Client: My target is a DUF3024 domain-containing protein from Paenibacillus: MDDFTKKRIQKIMDHYTENAVPEHVKSQMKISYKIRGNHVTLIEERQAFQSDKWVQLPVAQFRMDEKVWKVYWQDSKGKWYYIDDIDPNEDFETQLKIVDEGHNGMFWG

The starting minibinder is: MSRSDRIMEAVGDLIRKRGVSPDDQERLFELLREEFPDASDEEFQDAILDVYRGMMSVKRAHGSDLTPAELAERMLPIIREKAERAERLRQ

Modelled complex:
Amino acid sequence: MDDFTKKRIQKIMDHYTENAVPEHVKSQMKISYKIRGNHVTLIEERQAFQSDKWVQLPVAQFRMDEKVWKVYWQDSKGKWYYIDDIDPNEDFETQLKIVDEGHNGMFWG
Amino acid sequence: MSRSDRIMEAVGDLIRKRGVSPDDQERLFELLREEFPDASDEEFQDAILDVYRGMMSVKRAHGSDLTPAELAERMLPIIREKAERAERLRQ
């Protein structure tokens, strides 16, 4: 993805992840993201039990394909699947909102 | 339904039916140990964090200030759907 698009995604995701978790939870959970090529991966992180280490739990992945964003979900074995009842959309924030709201319990549940 | 799902459901019920504050992890651990004497404190922490995640998702979807009991009540279908989705994928 081009530098202008990447910077816009970074601004959106910085704001989203900074505000995703209530203060009383932040010592044990946070939301982060990674950008690799045309993929934006939304990640839940949890502090490991009785440790200062954090475990990363991928939640969703947004893949840009010919100017549209497709939403993927990861199974228990780490494989990513395209979600066919979420239509591709050129607006990244629209796709982020669908994931944020849970999509009938597919995310965050 | 897995043990982790049953512990998550129990956490939700403690918040919804018994009014335990979701912030009061010490009290949640105490009551969970009574109900699940064979489960570990790590399993309880994982379940509590899963409940926090579910409550945050409910709050985001509704966009309003809900009480902890109301959040827990709406979260229970999410726990059930997750368990059913996992079962479908195994089949």

Consultant: Every structure and effect on binding here comes from computation, not experiment.

Client: What do Q45I and R60Y do?

Consultant: They bring a large predicted loss. In the binder's third helix, Gln45 lies against target Phe49, while Arg60 forms a salt bridge with target Asp100. Tyrosine cannot supply that charge, which may matter, but the candidate has no reliable pose to inspect.

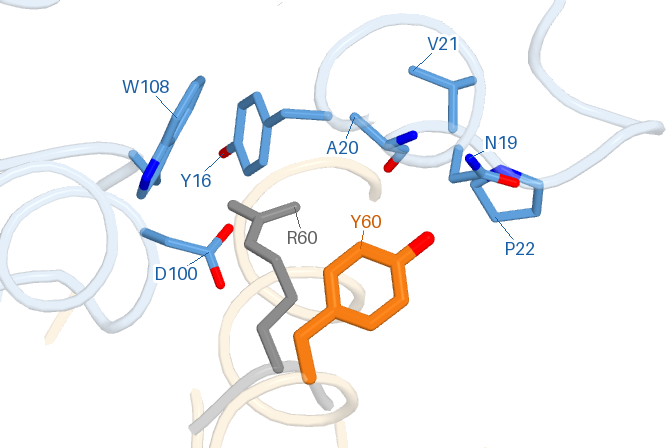
R60Y overlaid near target Asp100 and Trp108, with the old side chain gray, the new orange and target residues blue. Throughout, dashed lines are the polar contacts of just the one model drawn; only those that persist from model to model count as bonds in the text.

Client: What about Q25Y with E42P?

Consultant: This is a poorer predicted binder, with an uncertain pose. The second helix's Gln25 normally hydrogen-bonds to target Gln28, and binder Glu42 touches target Phe49. Tyrosine may fit badly, or proline may distort the third helix.

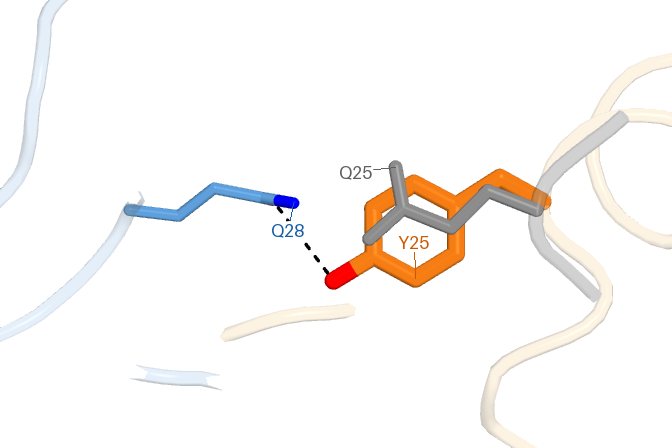
Q25Y beside target Gln28.

Client: And D41L with Y52Q?

Consultant: The pair is predicted to be beneficial and becomes the parent sequence. Binder Leu41 keeps aspartate's contact with target Phe49, and its hydrophobic side chain plausibly suits the ring better. Binder Tyr52 rested on target Val25; glutamine only grazes Val25 and His24. As the pose shifts, binder Ser57 gains hydrogen bonds to target Asp100 and Trp108, and binder Arg53 escapes the like charge of target Arg46. Neither change can be credited alone.

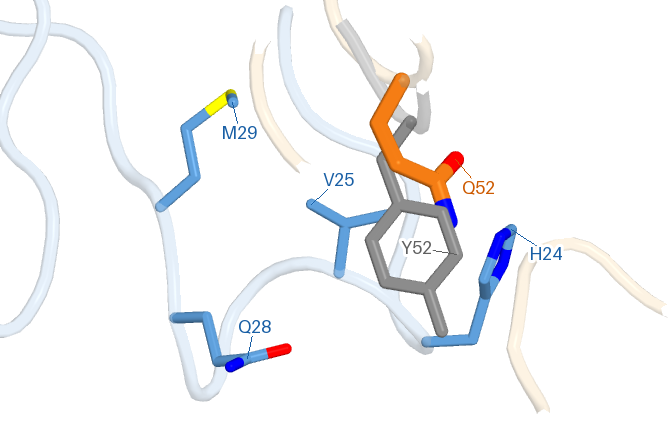
Y52Q near target His24 and Val25.

Client: How do R60T, K82F and R85K fare?

Consultant: They are expected to reduce affinity sharply. The parent's Arg60, Lys82 and Arg85 hydrogen-bond to the target backbone at Ala20, Trp108 and Asn104, respectively. No dependable pose emerges, but threonine cannot keep the salt bridge to target Asp100, and phenylalanine's ring offers no such hydrogen bond.

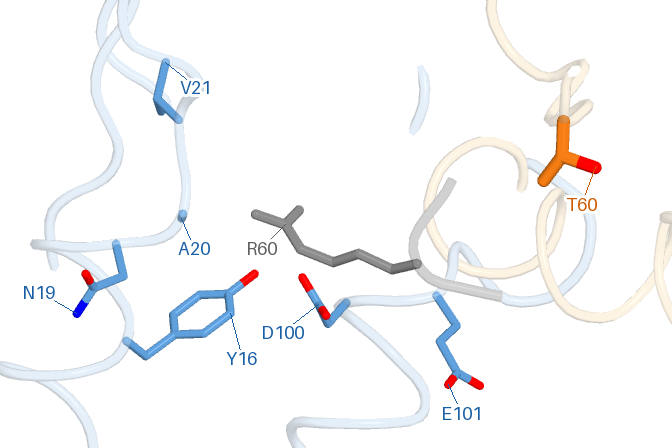
R60T overlaid near target Ala20 and Asp100.

Client: Suppose we combine Q25K, Q45S and L49Y.

Consultant: That candidate is far less likely to bind, by the model. Binder Leu49 nestles against target Gln28, Met29 and Arg46, where tyrosine may be too bulky. The binder glutamines' contacts with target Gln28 and Phe49 are also at risk, and the pose is unresolved.

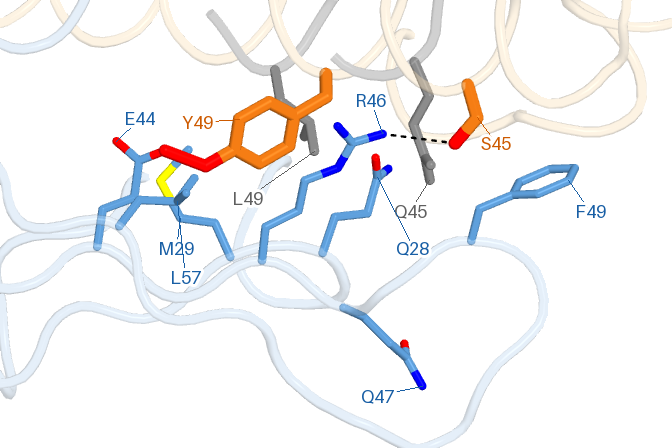
L49Y and Q45S near target Met29, Arg46 and Phe49.

Client: What happens with L49G and R60K?

Consultant: They are predicted to be strongly deleterious, leaving no trustworthy pose. Glycine removes the binder's leucine packing against target Met29 and can weaken a helix. Lysine keeps the charge, but may not span target Ala20 and Asp100 as arginine does.

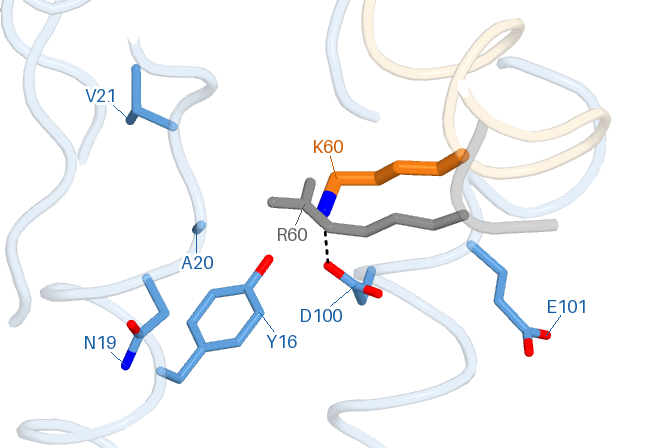
R60K near target Ala20 and Asp100.

Client: And L49V plus A61G?

Consultant: The predicted loss is large, with no settled pose. Valine may fall short of target Met29, and glycine removes the binder methyl group touching target Glu101. Both also favor helices less than the residues they replace.

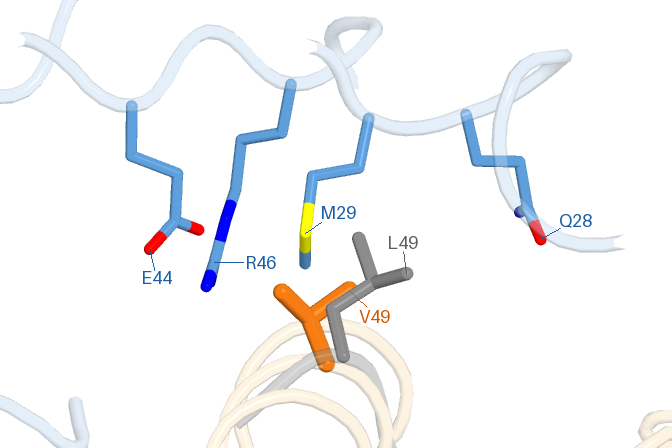
L49V overlaid near target Gln28, Met29 and Arg46.

Client: How about L41Y, E42Y and R85Q?

Consultant: They make a much poorer predicted binder, which cannot be placed reliably. Tyrosines replacing binder Leu41 and Glu42 might crowd target Phe49. In the fourth helix, glutamine may not reach target Asn104 as Arg85 does.

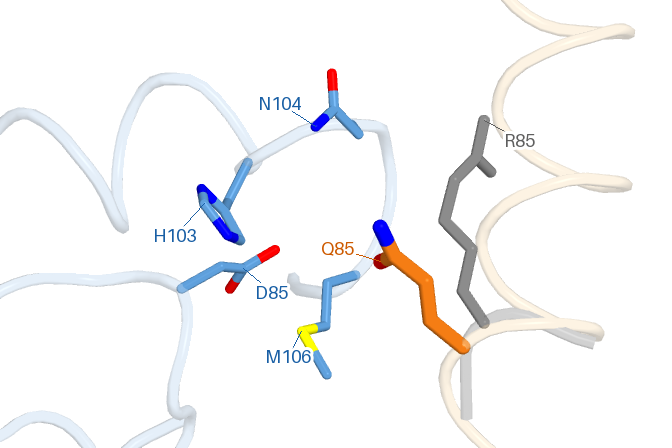
R85Q near target Asn104 and Met106.

Client: What follows from R85E with L89V?

Consultant: Affinity is expected to fall steeply. Glutamate cannot donate arginine's hydrogen bond to the target Asn104 backbone, and valine shortens binder Leu89, which lies against target Trp73, Tyr81 and Ile83. Without a credible pose, either explanation is tentative.

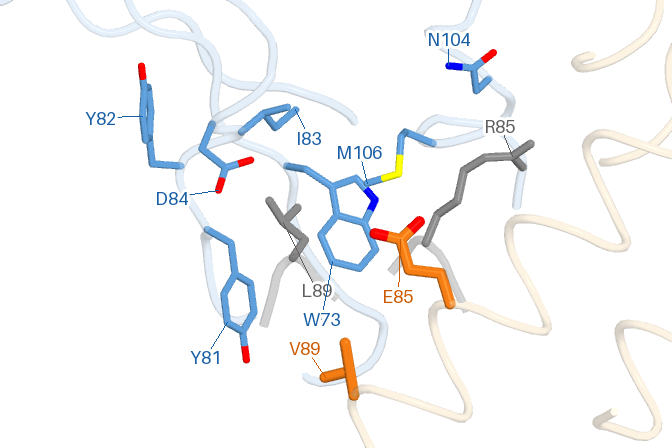
L89V and R85E overlaid near target Trp73, Tyr81 and Asn104.

Client: Consider D23L, Q52I and S57R.

Consultant: By the model, binding becomes much less likely, and the pose is unclear. Leucine forfeits the hydrogen bond from the binder's loop residue Asp23 to target His24, while isoleucine puts a nonpolar group nearby. Arginine may overfill binder Ser57's place between target Asp100 and Trp108.

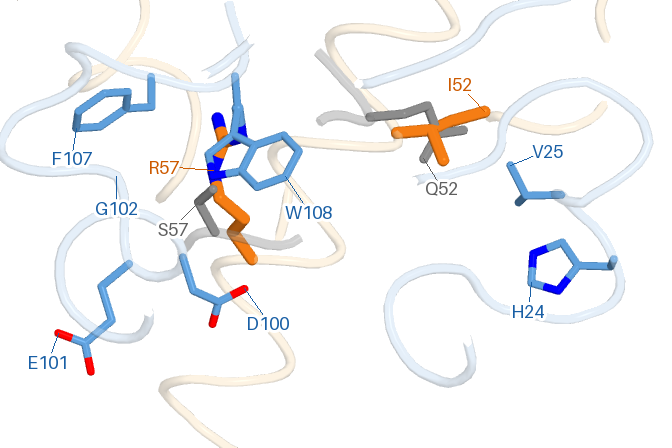
S57R and Q52I near target Asp100, Trp108 and His24.

Client: What of D46W, R53D and S57K?

Consultant: These are predicted to be highly deleterious. The parent's Asp46 and Arg53 form salt bridges with target Arg46 and Glu44, respectively. No firm pose remains, but tryptophan removes one charge, aspartate reverses the other, and lysine is much longer than serine.

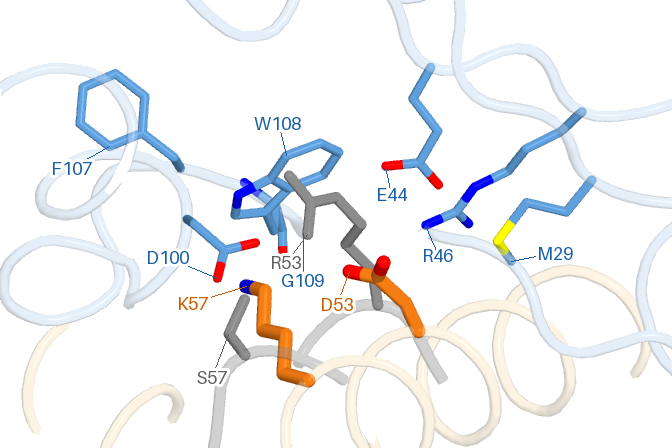
R53D and S57K near target Glu44, Asp100 and Trp108.

Client: And Q25L with Q45E?

Consultant: This is a large predicted loss, without a convincing pose. Leucine cannot make binder Gln25's hydrogen bond to target Gln28. Glutamate preserves binder Gln45's shape but adds charge against target Phe49, which may be costly.

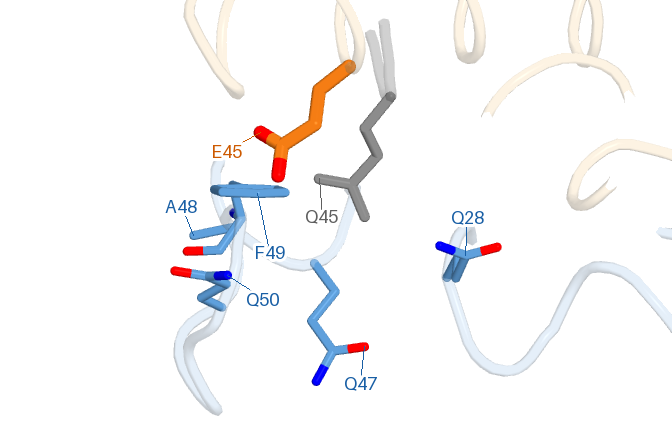
Q45E overlaid near target Gln47 and Phe49.

Client: How does Q45L with A61K do?

Consultant: It is a far poorer predicted binder, again with an uncertain pose. Leucine might seem suited to target Phe49, and lysine to target Glu101. Perhaps glutamine's polar tip matters, or lysine needs more room than binder Ala61 has.

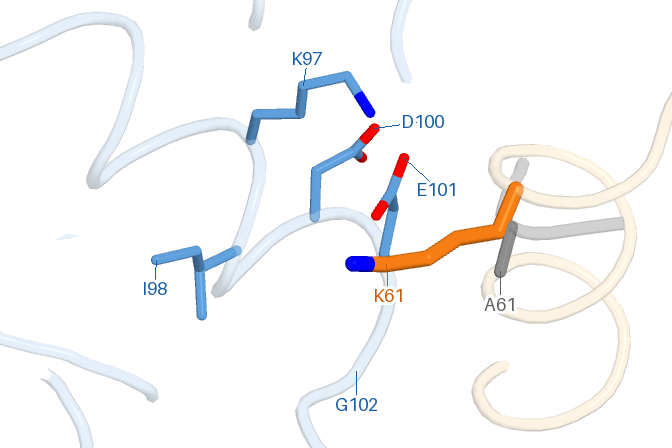
A61K overlaid near target Asp100 and Glu101.

Client: What about E42Q, G54D and E81Q?

Consultant: They are expected to enhance affinity greatly, and all enter the parent sequence. Binder Gln42 keeps glutamate's packing on target Phe49 and adds a hydrogen bond to its backbone, which an amide can donate. Binder Gln81 meets target Asn104, where glutamate had no lasting contact. Binder Asp54, like glycine, only brushes target Trp108.

In the shifted pose, binder Gln45 and Gln52 hydrogen-bond to target Gln47's backbone and His24, respectively, while binder Arg53 loses its salt bridge to target Glu44. The gain belongs to the combination.

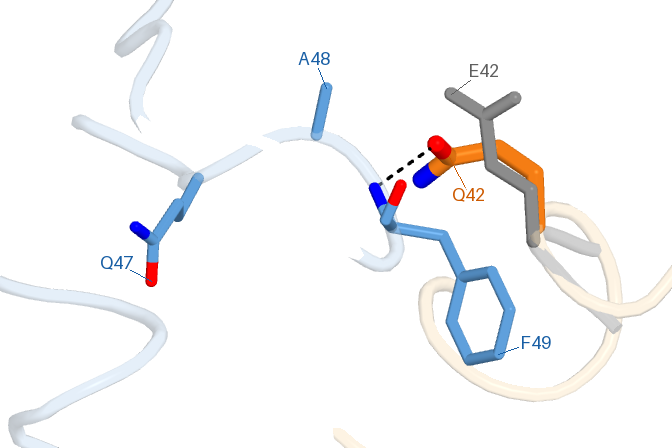
E42Q near target Gln47 and Phe49, with the old binder laid onto the new pose.

Client: And Q42E with I78T?

Consultant: The pair is predicted to be deleterious. Binder Glu42 still touches target Phe49 but loses the backbone hydrogen bond, and binder Arg53 regains target Glu44 while nearing the like-charged Arg46. Neither isoleucine nor threonine at binder position 78 holds a target contact, so any effect there is probably indirect.

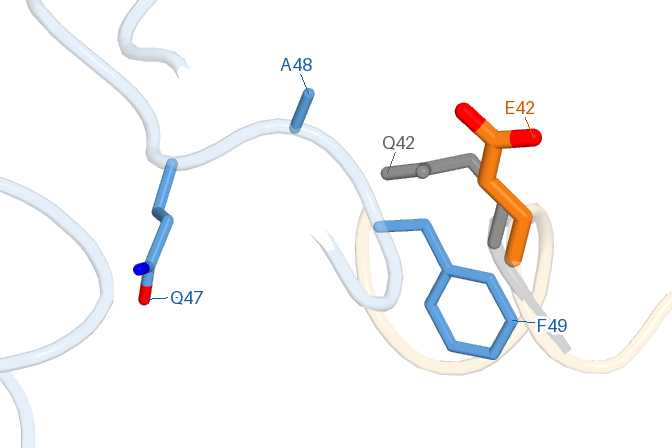
Q42E near target Ala48 and Phe49.

Client: What do R18E, R74K and I78T give?

Consultant: They give a predicted loss. None of these first- and fourth-helix positions steadily touches the target, before or after. Binder Arg60 stops packing against target Ala20, but the contacts explain little.

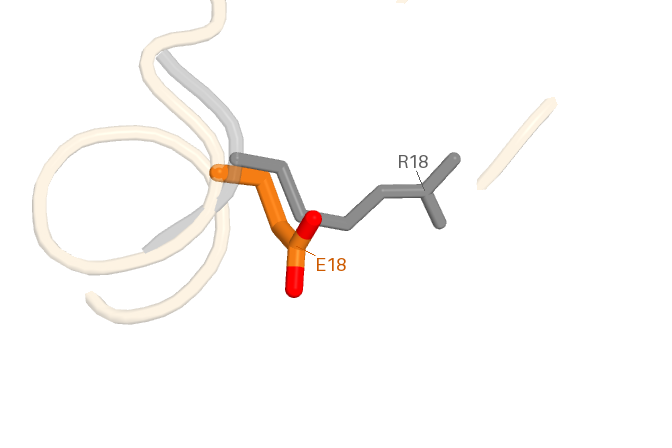
R18E, with no target residue close enough to draw.

Client: How about G12V with Q42E?

Consultant: This is predicted to be neutral, so the parent sequence stays. Binder position 12 makes no lasting target contact either way, and Glu42 again loses the hydrogen bond to target Phe49. That bond therefore seems dispensable, unless valine compensates. Suspicion falls on I78T, shared by the previous two candidates, though it is never isolated.

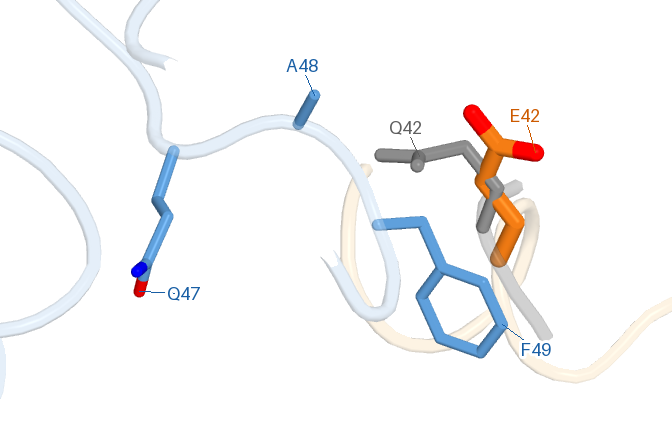
Q42E beside target Gln47 and Phe49.

Client: Which design comes out best?

Consultant: The one carrying D41L, E42Q, Y52Q, G54D and E81Q, a much better predicted binder than the start, with a confidently modelled interface: MSRSDRIMEAVGDLIRKRGVSPDDQERLFELLREEFPDASLQEFQDAILDVQRDMMSVKRAHGSDLTPAELAERMLPIIRQKAERAERLRQ

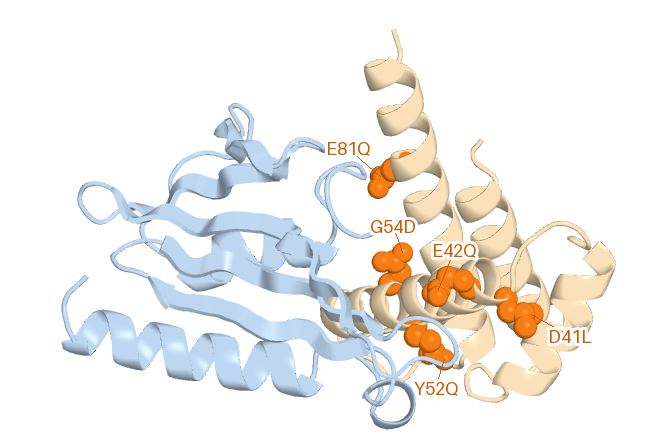
The final complex, target pale blue and binder pale orange, with changed side chains as orange spheres.

Client: So what does this target want?

Consultant: The predictions favor a third helix mixing snug packing with polar contacts. Binder Leu41, Gln42 and Gln45 surround target Phe49, with glutamate tolerable at 42 in one combination. Binder Leu49 and Met56 supply medium-sized hydrophobic side chains against target Met29 and the Ala20 to Pro22 loop, respectively, and Gln52 offers an amide to target His24.

Target Arg46 pairs with acidic binder Asp46 and Asp50, and target Asp100 with basic binder Arg53 and Arg60, beside small Ser57 and Ala61. On the flanks, binder Gln25 hydrogen-bonds to target Gln28, while Gln81, Lys82 and Arg85 meet the target loop from Asn104 to Trp108.

The predictions discourage resizing binder Leu49, replacing Gln25, Gln45, Arg60 or Arg85, putting long basic residues at 57, and introducing threonine at 78. Every candidate combines changes, so these position-by-position preferences remain inferences.